Scientist: This site on L-rhamnose mutarotase mixes greasy side chains with charged ones, across helices, loops and a strand. How does a nanobody cover the first kind without leaving the second buried and unpaired?

The target is: MQRVCFLLKVRRDRIAEYRERHAAVWPEMCEALSATGWHNYSLFLRDDGLLVGYLETEDFAAARSGMEATEVNARWQAEMGPLFESLDGDRPDEAMKPLTEVFHLA

The starting nanobody is: EVKLVESGGGLVQPGGSLRLSCAASGFIFGGYIMGWYRQTPGKQRDLVADIYNNGDAKYGDSVKGRFTISRDNTKNTVYLQMNSLKPEDTAVYYCAANQMLLGYLAYWGQGTQVTVSS

Predicted complex (target, then binder):
């Protein structure tokens, strides 16, 4: 079981919309996440738009590939994508890696 | 297998035009932000333009007003119309497909050379 943590950035002027949309995430989206191996998935939003994602999974690459294959994810990404911006400027030749875990207490 | 195949690059005189195409397969196209990036030797890739599924587009400052990005979701293809080309536009142009909501993920094409010279 891997613990995965990543960062994203919500546009400052779209934070209220982001919160509204995530107050009622589509049941079909939640079901797809569970079915593809996303467990204990939480999103934490700082008031400047920094978004921290945390999940537990058997294989994160497989979990992402499973979601990428679903039509519900394509619809969700099309609606939500415009709310995000690049973190720390435009660095498009680097895939943003998950954060390094430096401590864990069971 | 994800594939992004660029075409339309070549040699052109200053002031000329080119249209780049990128054919995409192996993923659900409507779920991705499509884009064009360019790179000169020894430098990082710079954003040229990207376009969301809803048609919203963002351009790099140096290409605003000269380049237009568009996408055809029925053909899984993204285009870059490049007008008023300058020698400074000489670079390898890469097609990219990005998504952010499942952690950041980017797929890249192999690139197509654009050369602007007198």
């Amino acid at each position: 079981m891997q613990r995965v943590c990543f960062l994203l950035k919500v546009r400052r002027d779209r934070i209220a919309e982001y919160r509204e949309r995530h107050a009622a995430v589509w049941p079909e989206m939640c079901e797809a996440l569970s079915a593809t191996g996303w467990h204990n998935y939480s999103l934490f939003l700082r008031d400047d738009g920094l978004l921290v994602g945390y999940l537990e999974t058997e294989d994160f690459a497989a979990a992402r590939s499973g979601m990428e294959a679903t039509e519900v994810n394509a619809r969700w990404q099309a609606e939500m994508g415009p709310l995000f911006e690049s973190l720390d400027g435009d660095r498009p030749d680097e895939a943003m890696k998950p954060l390094t875990e430096v401590f864990h207490l069971a | 297998e994800v594939k992004l195949v660029e075409s339309g690059g070549g040699l052109v005189q200053p002031g000329g035009s080119l249209r780049l195409s990128c054919a995409a397969s192996g993923f659900i196209f409507g779920g991705y932000i499509m884009g064009w990036y360019r790179q000169t030797p020894g430098k990082q890739r710079d954003l040229v333009a990207d376009i969301y599924n809803n048609g919203d587009a963002k351009y790099g400052d140096s290409v605003k007003g000269r380049f237009t990005i568009s996408r055809d979701n029925t053909k899984n293809t993204v285009y870059l119309q490049m007008n008023s080309l300058k020698p400074e536009d000489t670079a390898v142009y890469y097609c990219a497909a990005n998504q952010m909501l499942l952690g950041y993920l980017a797929y890249w094409g192999q690139g197509t050379q654009v050369t602007v010279s007198s």

Colleague: We can compare mutants with the baseline, meaning the best design so far. Every structure and effect here comes from a computed assessment of the interface, not from measurement. Numbering runs sequentially along each chain, with no antibody scheme.

Scientist: What's the binding verdict on leucine 101 to phenylalanine, in the binder's CDR3?

Colleague: Unfavorable: weaker predicted binding, so leucine stays. Phenylalanine is bulkier and more rigid, and may be harder to accommodate. But neither the starting design nor this mutant can be placed reliably on the target, so contacts can't explain the difference.

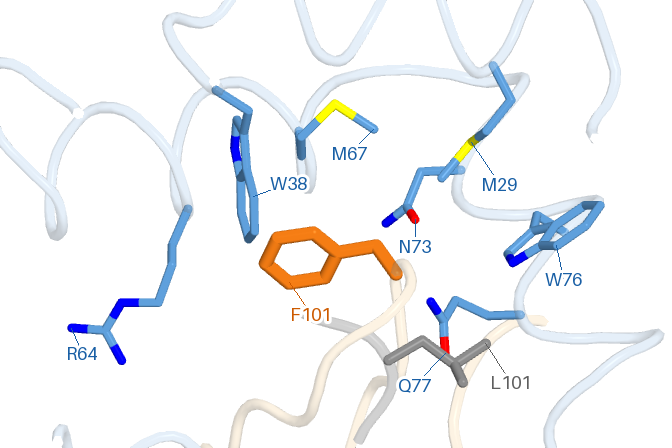
Leucine 101 to phenylalanine, with the old side chain in gray, the new one in orange, and target residues including Trp38, Trp76 and Gln77 in blue. The close-ups each come from a single predicted structure, whose polar contacts are dashed; the discussion ignores those that don't recur across predictions.

Scientist: Will methionine 100 to tyrosine, next door, let the binder engage the target more strongly?

Colleague: Yes, more strongly in the prediction, and this becomes the baseline. The binder now has a credible position, with Tyr100 against the target's Leu8, Phe84 and Met96. A flat aromatic ring probably suits that hydrophobic patch better than a flexible methionine.

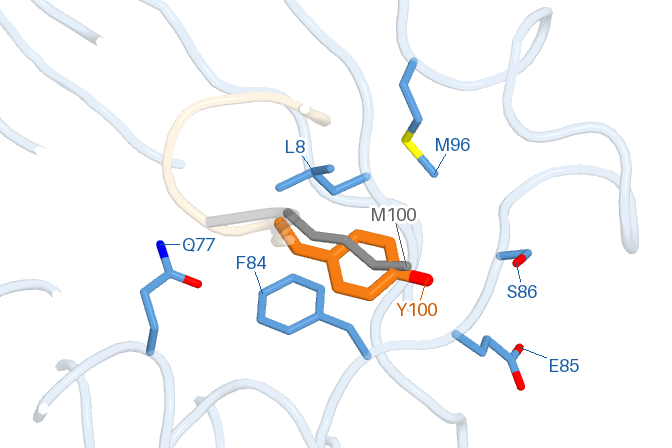
Methionine 100 to tyrosine, with target residues including Leu8, Phe84 and Met96.

Scientist: Tighter or looser binding after leucine 105 to asparagine, also in CDR3?

Colleague: Neither, really, as modelled, so the baseline stands. Leucine rests against the target's Glu68, whereas asparagine touches and hydrogen-bonds to its Arg64. Meanwhile the binder's Gln99 loses its hydrogen bond to target Gln77. The gains and losses may cancel.

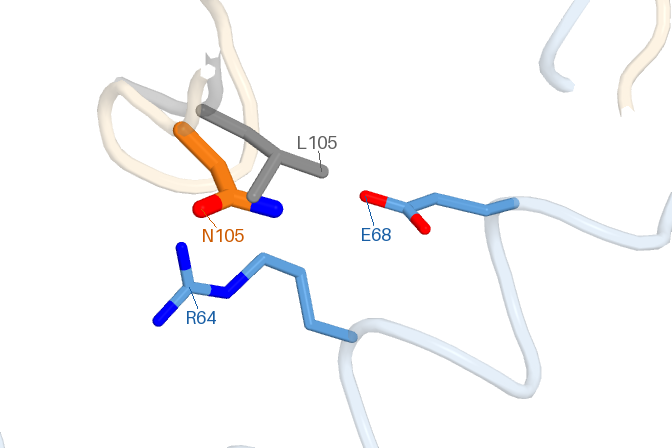
Leucine 105 to asparagine, with the target's Arg64 and Glu68.

Scientist: Is binding preserved when CDR3's glutamine 99 goes to asparagine?

Colleague: No, it's predicted to be greatly reduced. Glutamine lies against the target's Gln77 and hydrogen-bonds to it, while the mutant has no dependable placement. Asparagine carries the same amide one carbon closer to the backbone, so reach may matter. The hydrogen bond alone is an unlikely explanation, since the previous mutant does without it.

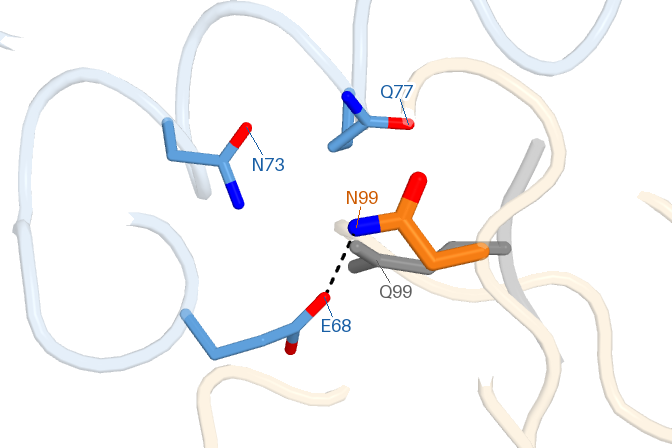
Glutamine 99 to asparagine, with the target's Glu68, Asn73 and Gln77.

Scientist: Does leucine 105 to threonine weaken binding?

Colleague: No, predicted binding looks unaffected, and leucine stays. Like asparagine there, threonine trades contact with the target's Glu68 for a hydrogen bond to its Arg64, and the bond from binder Gln99 to target Gln77 disappears. This position seems to accept either hydrophobic packing or a small polar group.

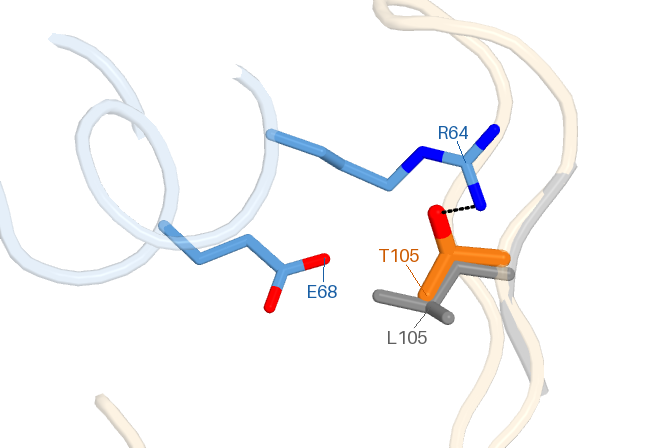
Leucine 105 to threonine, with the target's Arg64 and Glu68.

Scientist: In CDR1, will glycine 30 to arginine make the binder hold on more strongly?

Colleague: Yes, it's expected to, and Arg30 joins Tyr100 in the baseline. Glycine only grazes the target's Ala74 and Ala78. Arginine forms a salt bridge with target Glu71 and lies along Arg75. That brings like charges close, and the binder's Leu47 loses contact with target Asp90, but the new pairing apparently outweighs those costs.

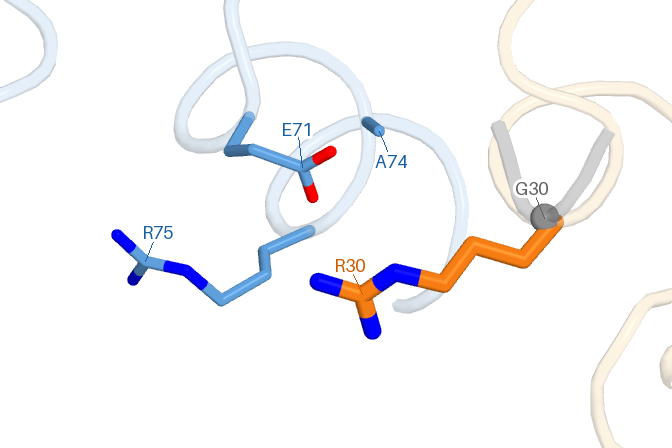
Glycine 30 to arginine, with the target's Glu71, Ala74 and Arg75.

Scientist: Tighter or looser after glycine 103 to proline, in CDR3?

Colleague: Looser, by prediction. Glycine just brushes the target's Phe6 and Leu8. Proline presses against Phe6 and Met96 and makes a backbone hydrogen bond to Arg64. Despite further gains elsewhere, binder Tyr100 leaves target Leu8, binder Ile28 leaves target Ala69, and the binder's Gln99 loses its hydrogen bond. Proline restricts the backbone, so it may bend the loop away from a better fit.

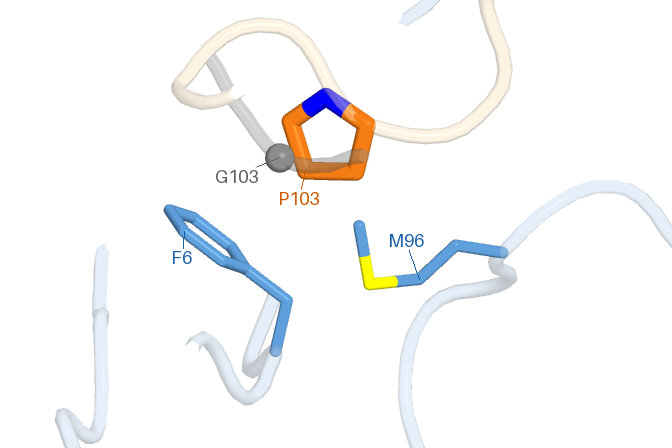
Glycine 103 to proline, with the target's Phe6 and Met96.

Scientist: Does binding hold up with glycine 31 to leucine, in CDR1?

Colleague: No, computed binding falls sharply. Glycine makes only glancing contact with the target's Ala74 and Gln77, and with leucine the binder's position becomes uncertain. My inference is that this residue sits too near the target helix for a large branched side chain.

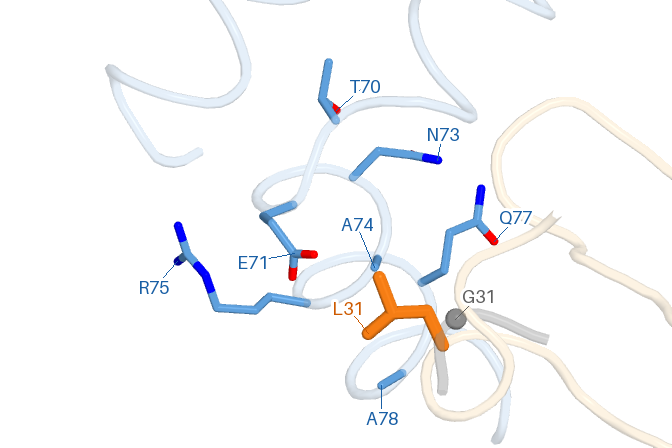
Glycine 31 to leucine, laid onto the earlier design's pose, with target residues including Ala74, Gln77 and Ala78.

Scientist: Does tyrosine 104 to methionine, in CDR3, weaken binding?

Colleague: Yes, the model says it does. Tyrosine contacts the target's Pro92 and Met96, while methionine keeps only Met96. The binder's Leu101 also loses its backbone hydrogen bond to target Tyr41 and its contact with Trp76, and binder Gln99 loses its hydrogen bond. New contacts from the binder's Tyr52 and Asn98 apparently don't compensate. The broad ring may help seat the whole loop.

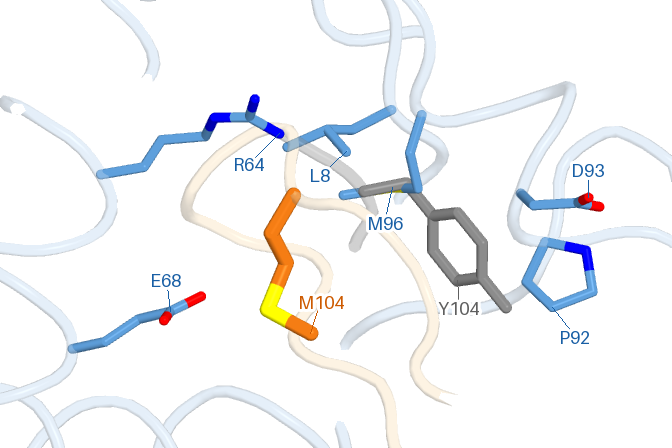
Tyrosine 104 to methionine, with target residues including Pro92 and Met96.

Scientist: What's the verdict on isoleucine 28 to leucine, in CDR1?

Colleague: Unfavorable: weaker modelled binding. Isoleucine sits against the target's Ala69, Glu71 and Ala74, and leucine exchanges Glu71 for Thr70. Binder Tyr104 gains a backbone hydrogen bond to target Arg64, but Arg30 and Tyr100 lose their packing against the target's Arg75 and Glu85, respectively. These isomers differ in where they branch, so shape seems to count here.

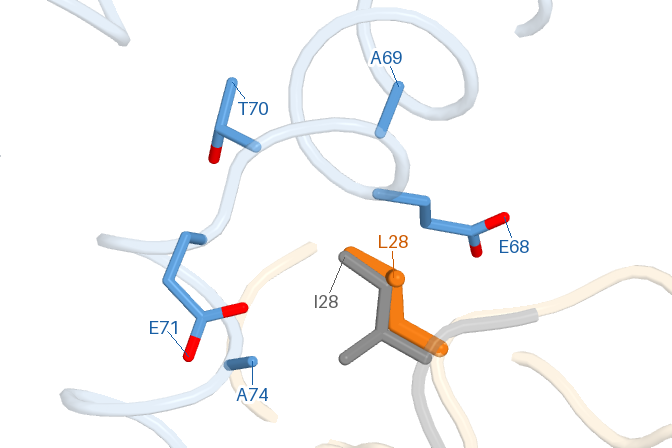
Isoleucine 28 to leucine, with target residues including Ala69, Thr70, Glu71 and Ala74.

Scientist: Will glycine 31 to serine let the binder engage more strongly?

Colleague: No, about as strongly in the prediction, so glycine stays. Serine makes fuller contact with the target's Ala74 and Gln77, and the binder's framework gains contacts with target Asp90 and Pro92. However, the binder's Ile28, Arg30 and Tyr100 each give up some packing. Taken with leucine, this suggests room for only a small side chain.

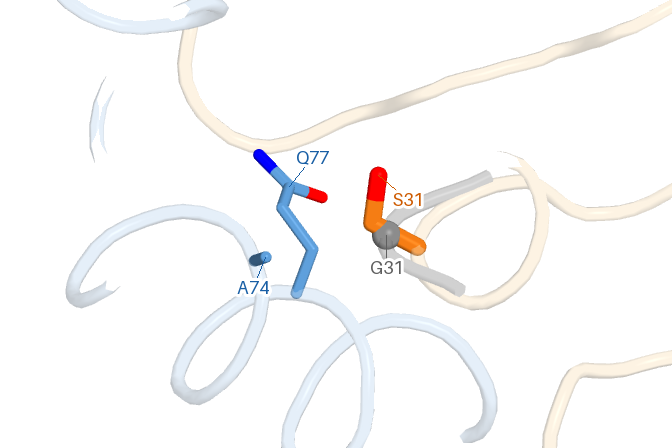
Glycine 31 to serine, with the target's Ala74 and Gln77.

Scientist: Tighter or looser after tyrosine 52 to lysine, in CDR2?

Colleague: Looser, as computed. Both residues lie against the target's Gly81 and Pro82, and lysine adds hydrogen bonds to the backbone of Pro82 and Phe84. It also puts a positive charge near target Arg11. That repulsion, or the loss of the ring's flat surface, may cost more than the bonds return.

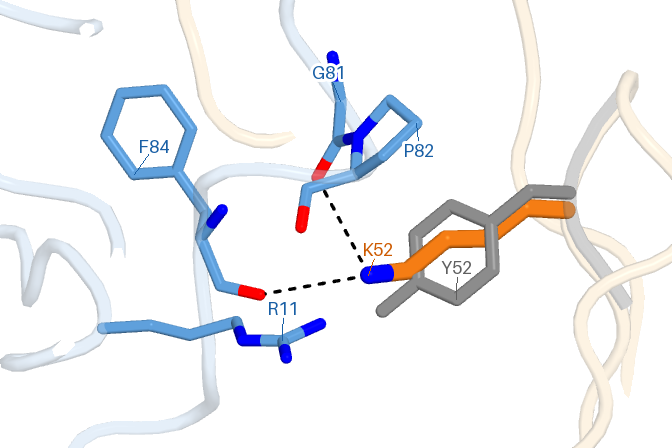
Tyrosine 52 to lysine, with the target's Arg11, Gly81, Pro82 and Phe84.

Scientist: Is binding preserved in the leucine 101 to glycine mutant?

Colleague: Preserved and greatly improved, the model predicts, so Gly101 enters the baseline. Leucine contacts the target's Trp76, Gln77, Met80 and Phe84, with a backbone hydrogen bond to Tyr41. Glycine replaces all that with a backbone hydrogen bond to Gln77. Binder Tyr104 gains a backbone bond to target Arg64 and contact with Asp93, though binder Gln99 loses its hydrogen bond and Leu102 leaves Arg64. Less bulk and a freer backbone may let the loop settle better, which would also fit the phenylalanine result.

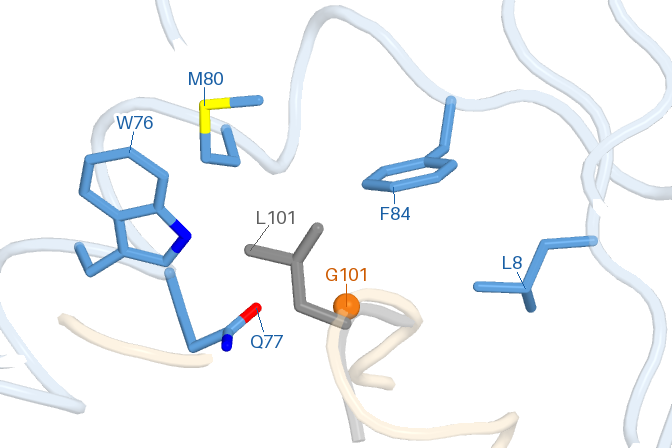
Leucine 101 to glycine, with target residues including Trp76, Gln77, Met80 and Phe84.

Scientist: Does glycine 103 to aspartate weaken binding?

Colleague: Yes, severely, according to the prediction. Glycine lightly touches the target's Phe6, Leu8 and Arg64. Aspartate forms a salt bridge with Arg64 but also sits against Phe6 and Phe60, and contacts shift elsewhere, with binder Ile33 leaving target Gly81. Stripping water from a carboxylate beside aromatic rings is costly. Given the proline result too, this spot may need glycine's size or flexibility.

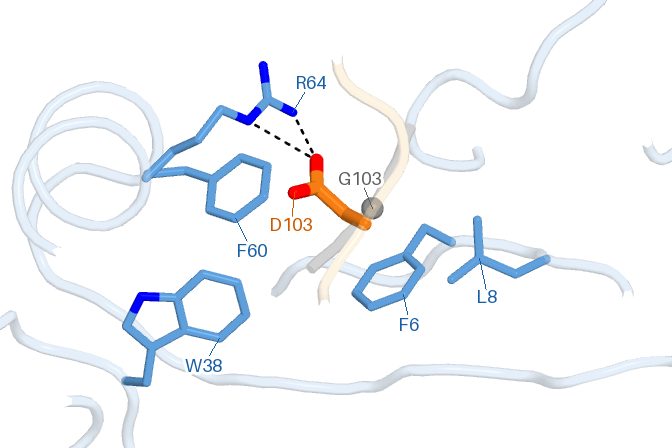
Glycine 103 to aspartate, with target residues including Phe6, Phe60 and Arg64.

Scientist: What's the binding verdict on arginine 30 to tryptophan?

Colleague: Unfavorable: much weaker predicted binding. Arginine pairs with the target's Glu71 and leans on Arg75, whereas the mutant gives no trustworthy arrangement to inspect. Tryptophan can't make that salt bridge, and its rigid bulk may also be hard to fit, since the binder can be placed with uncharged glycine there.

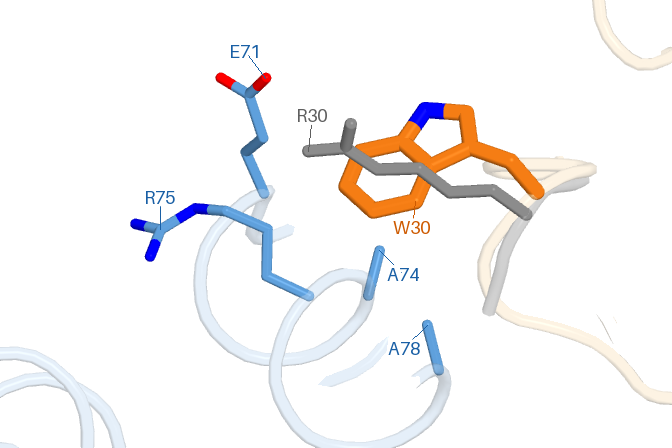
Arginine 30 to tryptophan, with the target's Glu71, Ala74, Arg75 and Ala78.

Scientist: Will isoleucine 28 to tyrosine let the binder engage more strongly?

Colleague: No, far less strongly, as modelled. Tyrosine keeps contact with the target's Ala74 and hydrogen-bonds to Glu71, but loses isoleucine's packing against Ala69 and Glu71. Farther away, binder Gly101 loses its bond to target Gln77, binder Asn53 leaves target Ala78, and binder Tyr104 swaps target Asp93 for Ala95. The larger ring may nudge the binder out of position.

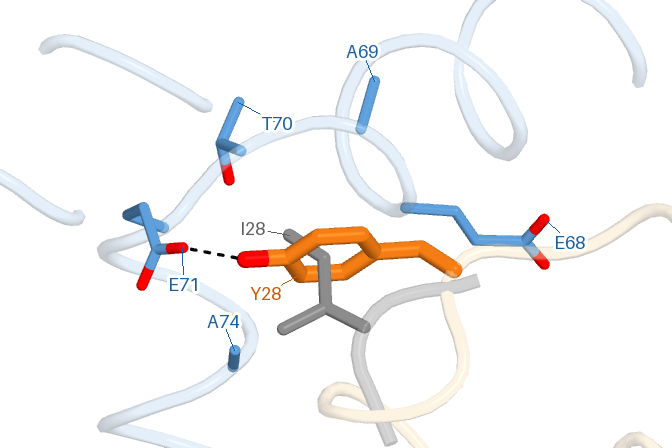
Isoleucine 28 to tyrosine, with target residues including Ala69, Glu71 and Ala74.

Scientist: Which design comes out best overall?

Colleague: The one combining methionine 100 to tyrosine, glycine 30 to arginine and leucine 101 to glycine. Its predicted binding is far stronger than the starting design's, and its interface is modelled with confidence.

Its sequence is: EVKLVESGGGLVQPGGSLRLSCAASGFIFRGYIMGWYRQTPGKQRDLVADIYNNGDAKYGDSVKGRFTISRDNTKNTVYLQMNSLKPEDTAVYYCAANQYGLGYLAYWGQGTQVTVSS

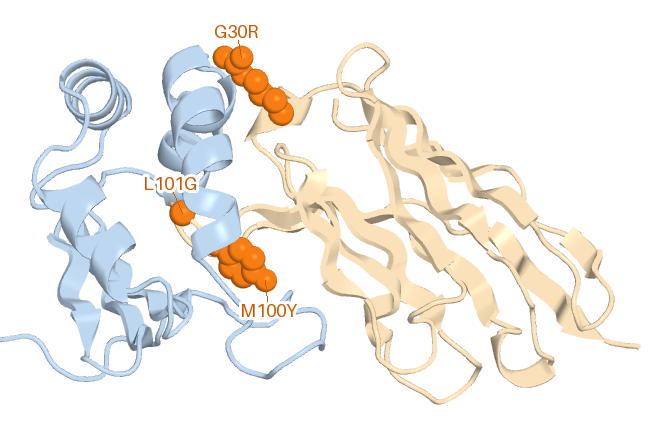
The whole final complex, with the target in pale blue, the binder in pale orange and the side chains that differ from the start as orange spheres.

Scientist: So what does this target want from a binder?

Colleague: In CDR3, the predictions favor aromatic rings on a flexible loop: Tyr100 against the target's Leu8 and Phe84, Tyr104 against its Asp93 and Met96, and glycines at 101 and 103. They prefer glutamine's length at binder position 99, while 105 accepts leucine, asparagine or threonine.

In CDR1, they favor isoleucine's shape at 28, arginine at 30 to pair with target Glu71, and glycine or serine at 31. In CDR2, they prefer Tyr52 against the target's Gly81 and Pro82 to a positive charge near its Arg11.

They argue against large rings at binder positions 28 and 30, bulk at 31 and 101, and proline or aspartate at 103. A new hydrogen bond or salt bridge seems to help only when the surrounding loops still fit.